Side-chain changes in a minibinder against ClpX

The target is the ATP-dependent Clp protease ATP-binding subunit ClpX from Clostridioides.

Target sequence: MKKMCNWCGNRKDENEMEETKSGDYICLNCKGKIEKKEDVIENLRKNIKKPIDIIKYMDKFIIGQDKAKKMIATTIYNHYLSIINKVDVEKNNILLTGASGTGKTLIAKTLANFLDVPFVVADANTLTEAGYIGKDVESIIASLYNKANKNLNKTKYGIVFLDEIDKLAKNNTTYKNQVGKEGVQQALLKLIEGTICKIQDDITKDYVEIDTTNILFICGGAFVGIEDIIKERLHKKTIGFKSSLSLEETSLTKDEIRKNINIDDLYNFGMIPEFLGRFPVICNLETLDIEKVKLILKSEEGLIGDYNKLFELQDKELEFTEEALSLIANLAIEENVLMLGARGLKTFLSPFMTELMFCASNDNEQKYLITEERVKNFF

Starting binder: PFDYRGNPDLVKLVRFIEENDSPPARLMKEAYLEAKSGYQYILKLAKLAMENSDVLEAIIKVWDQ

The predicted pose of the binder on its target:
């Protein structure tokens, strides 16, 4: 049944309305607009998550990345702590570096689910400077406004995750695109520094103004090829005086090289210095390679470990060959199962483990050695 | 499509797609109808999550319940 909103006069379905104590109806849009700034800050205070609680929540989905989890959780906590206490401190935005499949998007969506603040994920590669064809940078703030159910005060304290920020670098573009990409970085810089962003409400067609000063920005980028820039910097440093030990041992993995990433490497990659200056927190994400996934699979506290305990209750022994574990790990990596994190890996393996348990309950063998062939035949 | 009732995480996913008609739920339901096993369903969901962050968000919310 449609009811009229007492504030805007629009008629909407009763389930899109809230009845006031006086018996009038208010639509969810108008209720959001009349929420006071003080009420939003008090809700933030009641709902603030401590760093250890943010980390515990991330651990449900994100495999490894302990250093990055600490830095991210602490930075988010400090941001909202300063807002709640009305302390004017410089905003510490976060830059996540890491190859595809290291969990940048999973981290962003996991945090979005936990933090009870407006949160958007945007692809920086689709952005253009204002007045150009495509999405302008102000569309990000419009999306955040919509995620906040058009509540202006909630929008001002939201989080924006910008993916593919490395695509804006001049080293990562053709000549024809370089001018536009630097222009997008400059436009984003204005939003990140804090500005009054004018956006148009898509329903009312009215303009609203959103202050971006307290919006936290988290950027993510693969920065493909940055390893060579890092290696060259480390090589120059070593050639100075004590070169032989660290450079002659250049069997370093991509992850080991990337651990050394600093702001100069990002500048040399093609990001502008003023933009990078707004991201004092830089977190590098490690790749989950076959060996790391195998170690997780071997864990006593993982899925295979749980099934080892169940086999032992039946006086049976379950063991996987190294080749079997390598094949499982390779499947999880190649099929992007790790995009769904720890829970995805567990759910992916669960049908295989169920089959093994079914067979074990119905025969008299005491030892179950799971070979690569057995894994190939199931998957 | 396949027997999911022995796996709590798959049960949660199937309940979500049966109770919801959102765009990510529709994509997840299409994948469910095509999958012949639980592991194939997870493979299809991983691909969808790579291509659509709203699908990833839905999966996280479902598994957090």
């Amino acid at each position: 049944m449609k009811k009229m909103c007492n504030w805007c006069g629009n008629r909407k379905d009763e389930n899109e309305m809230e009845e006031t104590k006086s018996g009038d109806y208010i639509c969810l849009n108008c209720k959001g607009k009349i929420e006071k700034k003080e009420d939003v800050i008090e809700n933030l205070r009641k709902n603030i998550k401590k760093p250890i609680d943010i980390i515990k929540y991330m651990d449900k989905f994100i495999i490894g990345q302990d250093k990055a989890k600490k830095m991210i959780a602490t930075t988010i906590y400090n941001h909202y702590l300063s807002i709640i206490n009305k302390v004017d401190v410089e905003k510490n935005n976060i830059l996540l570096t890491g190859a595809s499949g290291t969990g940048k998007t999973l981290i962003a969506k996991t945090l979005a689910n936990f933090l009870d603040v407006p949160f958007v994920v945007a692809d920086a590669n689709t952005l253009t400077e204002a007045g150009y064809i495509g999405k302008d940078v102000e569309s990000i703030i419009a999306s955040l406004y919509n995620k906040a159910n058009k509540n202006l005060n909630k929008t001002k304290y939201g989080i924006v995750f910008l993916d593919e920020i490395d695509k804006l670098a001049k080293n990562n573009t053709t000549y024809k695109n370089q001018v536009g990409k630097e222009g997008v970085q400059q436009a984003l810089l204005k939003l990140i520094e804090g500005t009054i962003c004018k956006i148009q409400d898509d329903i009312t067609k009215d303009y609203v103004e959103i202050d971006t000063t307290n919006i936290l920005f988290i950027c993510g980028g693969a920065f493909v090829g940055i390893e060579d820039i890092i290696k060259e910097r480390l090589h120059k440093k070593t050639i100075g005086f004590k070169s032989s030990l660290s450079l002659e041992e250049t069997s370093l993995t991509k992850d080991e090289i990337r651990k050394n990433i600093n702001i100069d490497d990002l500048y040399n990659f093609g990001m502008i210095p003023e933009f990078l200056g707004r991201f004092p927190v830089i977190c590098n994400l490690e790749t989950l390679d076959i060996e790391k996934v195998k170690l997780i699979l071997k864990s006593e506290e993982g899925l295979i470990g749980d099934y080892n305990k169940l086999f032992e209750l039946q006086d049976k022994e379950l063991e996987f060959t190294e080749e079997a574990l390598s094949l499982i790990a390779n499947l999880a990596i190649e099929e992007n199962v790790l995009m769904l994190g720890a829970r995805g890996l567990k759910t992916f393996l669960s049908p295989f483990m169920t089959e093994l348990m079914f067979c074990a309950s119905n025969d008299n063998e005491q030892k179950y050695l799971i070979t690569e062939e057995r894994v190939k035949n199931f998957f | 499509p396949f027997d999911y009732r022995g796996n709590p995480d798959l049960v949660k996913l199937v309940r979500f797609i049966e109770e919801n008609d959102s765009p990510p739920a529709r994509l997840m339901k299409e994948a469910y109808l095509e999958a012949k096993s639980g592991y194939q369903y997870i493979l299809k969901l991983a691909k969808l999550a790579m291509e659509n962050s709203d699908v990833l968000e839905a999966i996280i919310k479902v598994w957090d319940q």

All structures and binding outcomes here are computed rather than measured.

The first mutant carries L43A, A46N and D64E in the binder, and predicted binding worsens sharply. In the starting design, L43 and A46 on helix 3 rest against target E335/F348 and L340, respectively. D64 on helix 4 hydrogen-bonds to target Y57 and N113 and forms a salt bridge with K60. The mutant cannot be placed reliably, perhaps because helix 3 loses nonpolar surface. The starting design remains the incumbent.

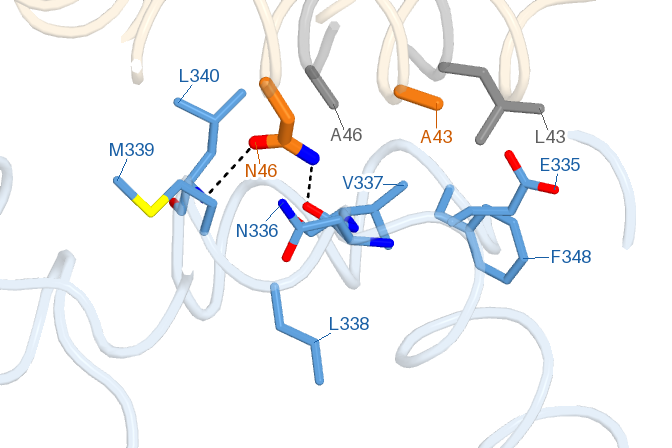
Binder A46N and L43A near target E335, L340 and F348, with old side chains gray, new ones orange and target residues blue. In every panel, a dashed line is a polar contact in that particular model; the discussion ignores those that don't recur across predictions.

The K12D, L43N and D54E mutant is predicted to be a worse binder. On helix 1, K12D replaces a positive charge near target R343 with a negative one, while D54 on helix 4 only grazes target K109 beforehand. No dependable binding mode emerges. A polar asparagine beside target F348 may cost more than the charge reversal offers.

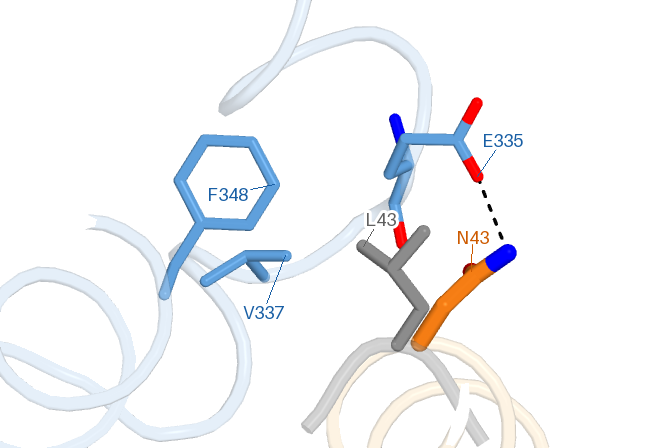
Binder L43N beside target E335, V337 and F348.

M50Q and W63F, when placed in the incumbent, shift predicted binding unfavorably. On helix 3, Q50 keeps the methionine's contact with target M339 and hydrogen-bonds to N336. On helix 4, F63 retains the tryptophan's contacts with target R343 and G344 and gains F61, but gives up L340 and T347. Binder I59 now meets target L340. These exchanges do not clearly explain the decline, and the pair is dropped.

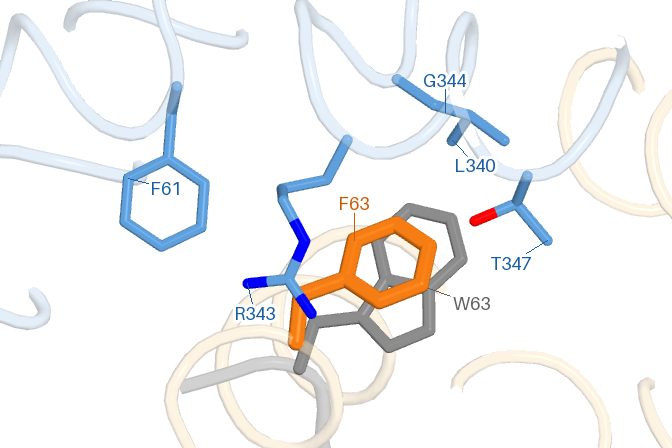
Binder W63F among target F61, L340, R343, G344 and T347.

With L43I and W63F in the binder, predicted binding improves. I43 preserves the leucine's contacts with target E335 and F348, and F63 keeps the backbone hydrogen bond to target R343. Binder I42, I59 and D64 gain contacts with target V337, L340 and F61, respectively, suggesting a closer fit around the two changes. W63F also occurs in the preceding mutant, so it cannot be credited alone. This design becomes the incumbent.

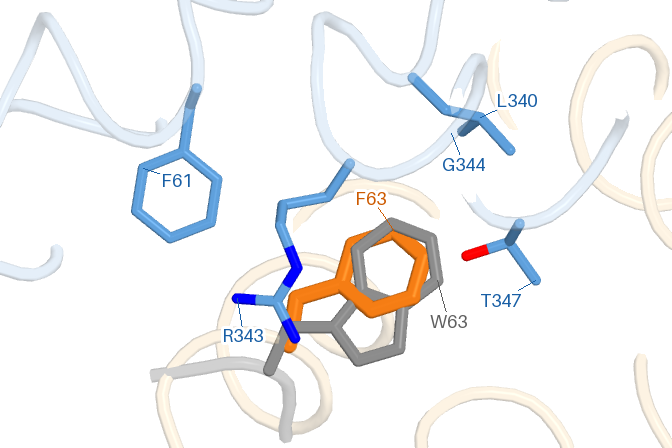
Binder W63F with target F61, L340, R343, G344 and T347.

I42V with D64S is probably neutral, according to the prediction. The shorter V42 on helix 3 still reaches target V337, T347 and F348. S64 keeps the hydrogen bonds to target Y57 and N113 but loses the K60 salt bridge and the packing against Y57 and F61, which suggests that the bridge is dispensable in this setting. The incumbent is retained.

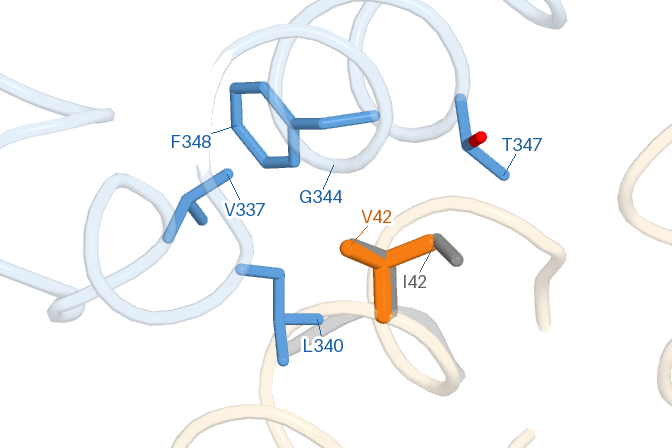
Binder I42V beside target V337, T347 and F348.

Introducing Y39F, L56A, E57K and I60N shifts predicted binding strongly for the worse. In the incumbent, Y39 on helix 3 lies against target F348, F378 and F379. On helix 4, L56 and I60 cover target L106 and K109, and E57 pairs with that lysine. The mutant has no convincing placement, plausibly because it removes two large hydrophobic side chains and turns an attraction into a repulsion.

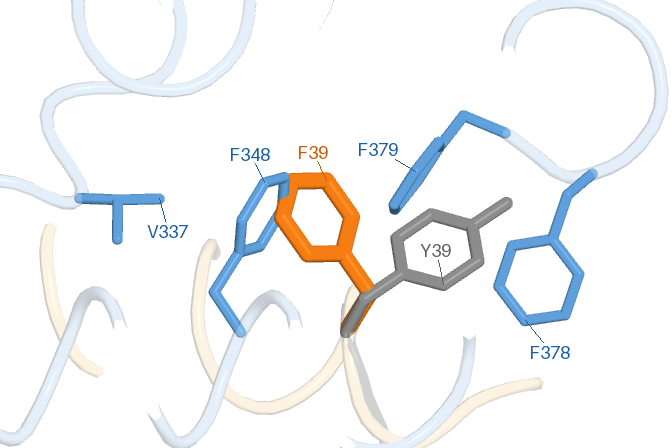
Binder Y39F, overlaid on the earlier design's pose, near target F348, F378 and F379.

For L10R and F63Y, the computed verdict is much weaker binding. Beforehand, L10 on helix 1 touches target T347, and F63 sits against target R343 and G344. The mutant's position is uncertain. The added arginine may be repelled by target R343, or the tyrosine hydroxyl may fit poorly, but the two effects cannot be separated.

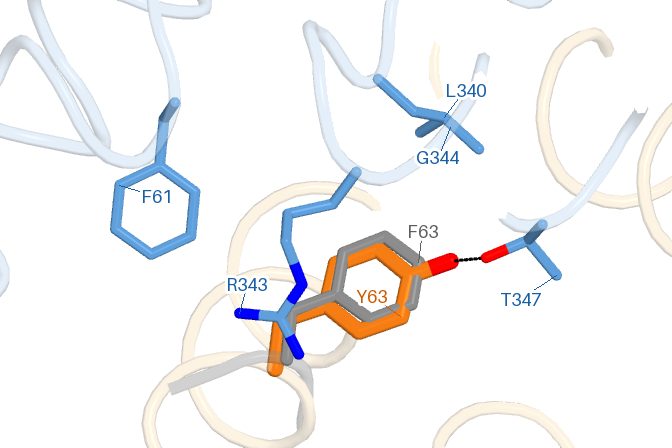
Binder F63Y among target F61, R343, G344 and T347.

The S22T, Y39S and M50Q mutant is expected to bind better. Loop position 22 makes no lasting target contact in either form. S39 gives up target F378, stays against F348 and F379, and adds a hydrogen bond to the F348 backbone, which its short hydroxyl-bearing side chain seems well placed to reach. Q50 trades packing against target N336 and M339 for a hydrogen bond to N336, and binder N7 settles against target S350. M50Q also appears in an earlier decline, so its own contribution is unclear. All three changes are carried forward.

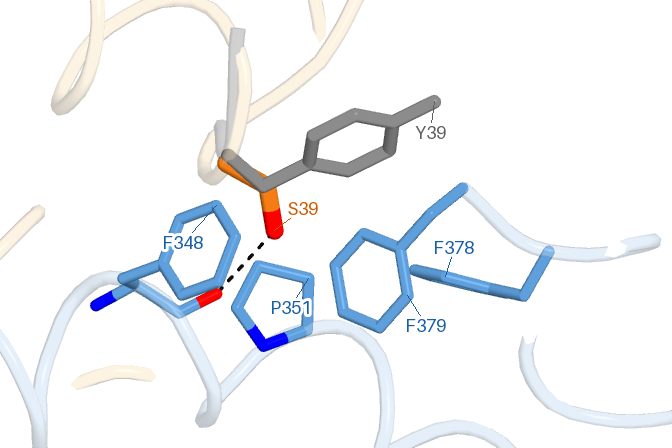
Binder Y39S beside target F348, P351, F378 and F379.

Placed in this incumbent, K12Q, S39W, I43K and D64V greatly weaken modelled binding. Q12 removes the like charge near target R343, W39 reaches target F378, and K43 forms a salt bridge with target E335. However, position 39 loses its hydrogen bond, position 43 leaves target F348, and V64 cannot make the polar bonds to target Y57 and K60. The losses apparently outweigh the gains.

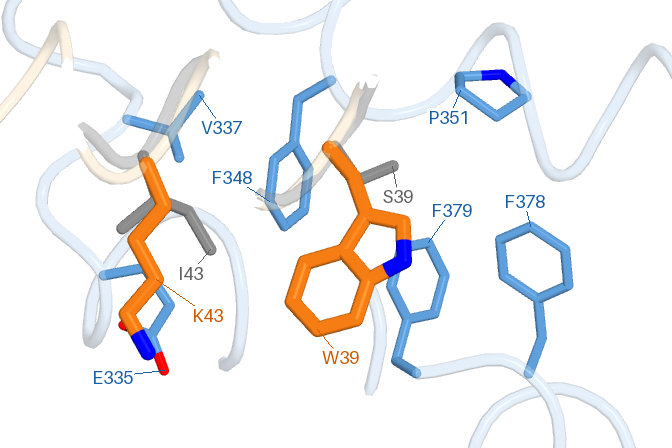
Binder S39W and I43K near target E335, F348, F378 and F379.

With L56A and E57L in the binder, predicted binding falls steeply. Alanine loses the leucine's hold on target T105, L106 and K109. L57 only brushes target K109, whereas the glutamate forms salt bridges with both K109 and K147. This patch appears to need hydrophobic bulk, a negative charge, or both.

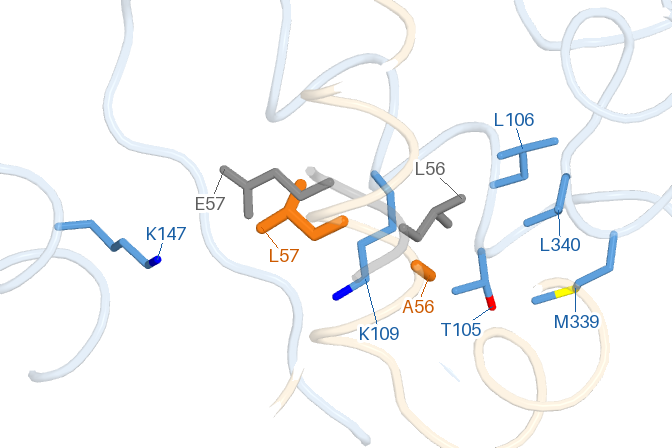
Binder L56A and E57L facing target T105, L106, K109 and K147.

The I43A, Q50M and F63L mutant is computed to be a far worse binder. M50 recovers its packing against target N336 and M339 at the cost of a hydrogen bond. A43 no longer reaches target F348, L63 loses target G344, and binder D64 parts from target F61. The smaller side chains at 43 and 63 probably leave the interface underfilled.

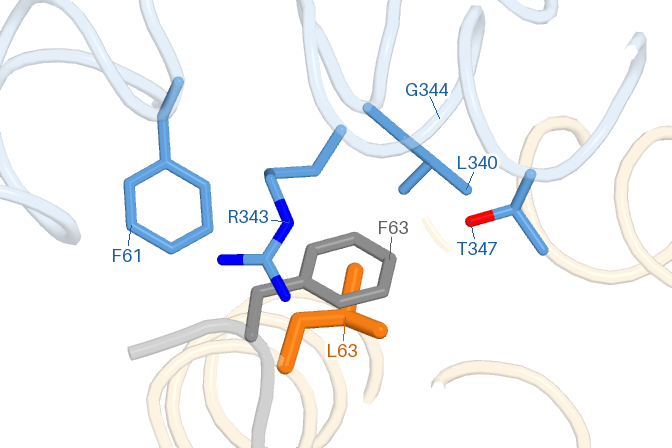
Binder F63L among target F61, L340, R343 and G344.

S53A, L56M, E57K and F63T, all on helix 4, shift predicted binding very unfavorably. In the incumbent, S53 only skims target K109, while L56, E57 and F63 make the closer contacts described above. No reliable complex is obtained. A lysine facing target K109 and K147 and the loss of the ring at 63 are both plausible causes.

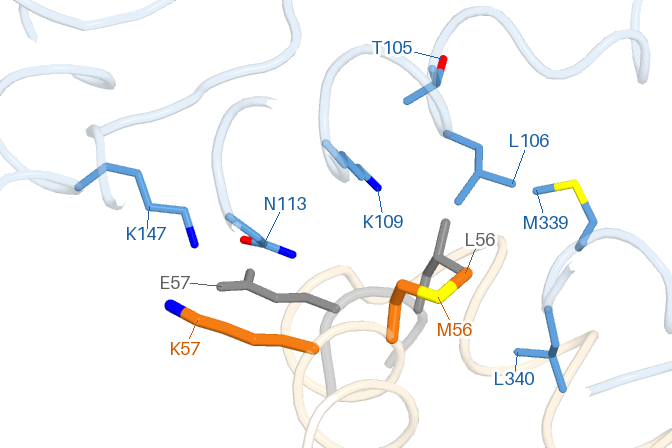
Binder L56M and E57K near target T105, L106, K109 and K147.

With L10F, K12R, I17V and A46G, the computed verdict is improved binding. The larger F10 keeps target T347 and extends to P351, whose ring is a common partner for aromatic side chains. R12 remains a like charge near target R343, and position 17 on helix 1 has no persistent target contact. G46 only lightly touches target L340, against which the alanine rests. Binder F63 gains target F61 as D64 loses it. The new aromatic contacts may account for the gain, although no change is isolated. All four are kept.

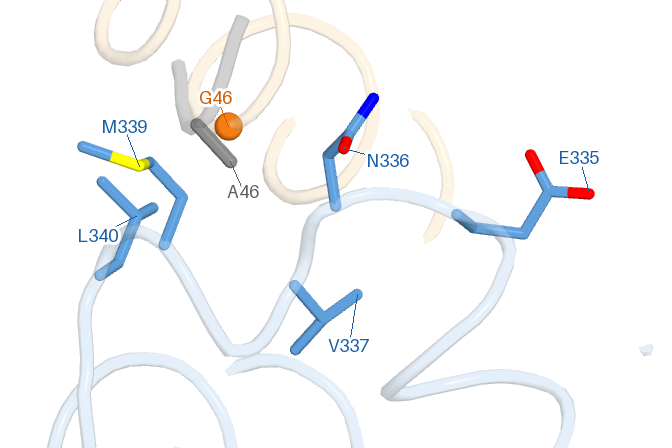
Binder A46G beside target N336, M339 and L340.

This mutant is the best design overall, with a confidently modelled interface and far better predicted binding than the start. It carries L10F, K12R, I17V, S22T, Y39S, L43I, A46G, M50Q and W63F.

Final binder: PFDYRGNPDFVRLVRFVEENDTPPARLMKEAYLEAKSGSQYIIKLGKLAQENSDVLEAIIKVFDQ

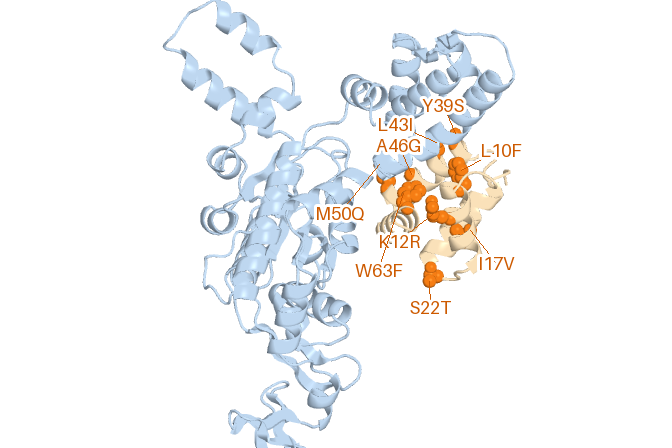
The final complex, with the target pale blue, the binder pale orange and side chains that differ from the start as orange spheres.

The predictions favor a hydrophobic face on binder helices 3 and 4 with polar contacts at its edges, although every preference is inferred from combined changes. On helix 3, they favor branched aliphatic side chains at 42 and 43 against target F348, and a serine at 39 that can bond to its backbone. Position 46 accommodates alanine or glycine. On helix 4, they favor bulky nonpolar residues at 56 and 60 over target L106, an acid at 57 facing target K109, phenylalanine at 63 against target R343 and G344, and a hydrogen-bonding residue at 64 for target Y57. On helix 1, D9 pairs with target R343 and F10 covers target T347 and P351. The changes to avoid are those found in mutants with weaker predicted binding: a small or polar residue at 43, alanine at 56, loss of the acid at 57, asparagine at 46 or 60, arginine at 10, and tyrosine, leucine or threonine at 63.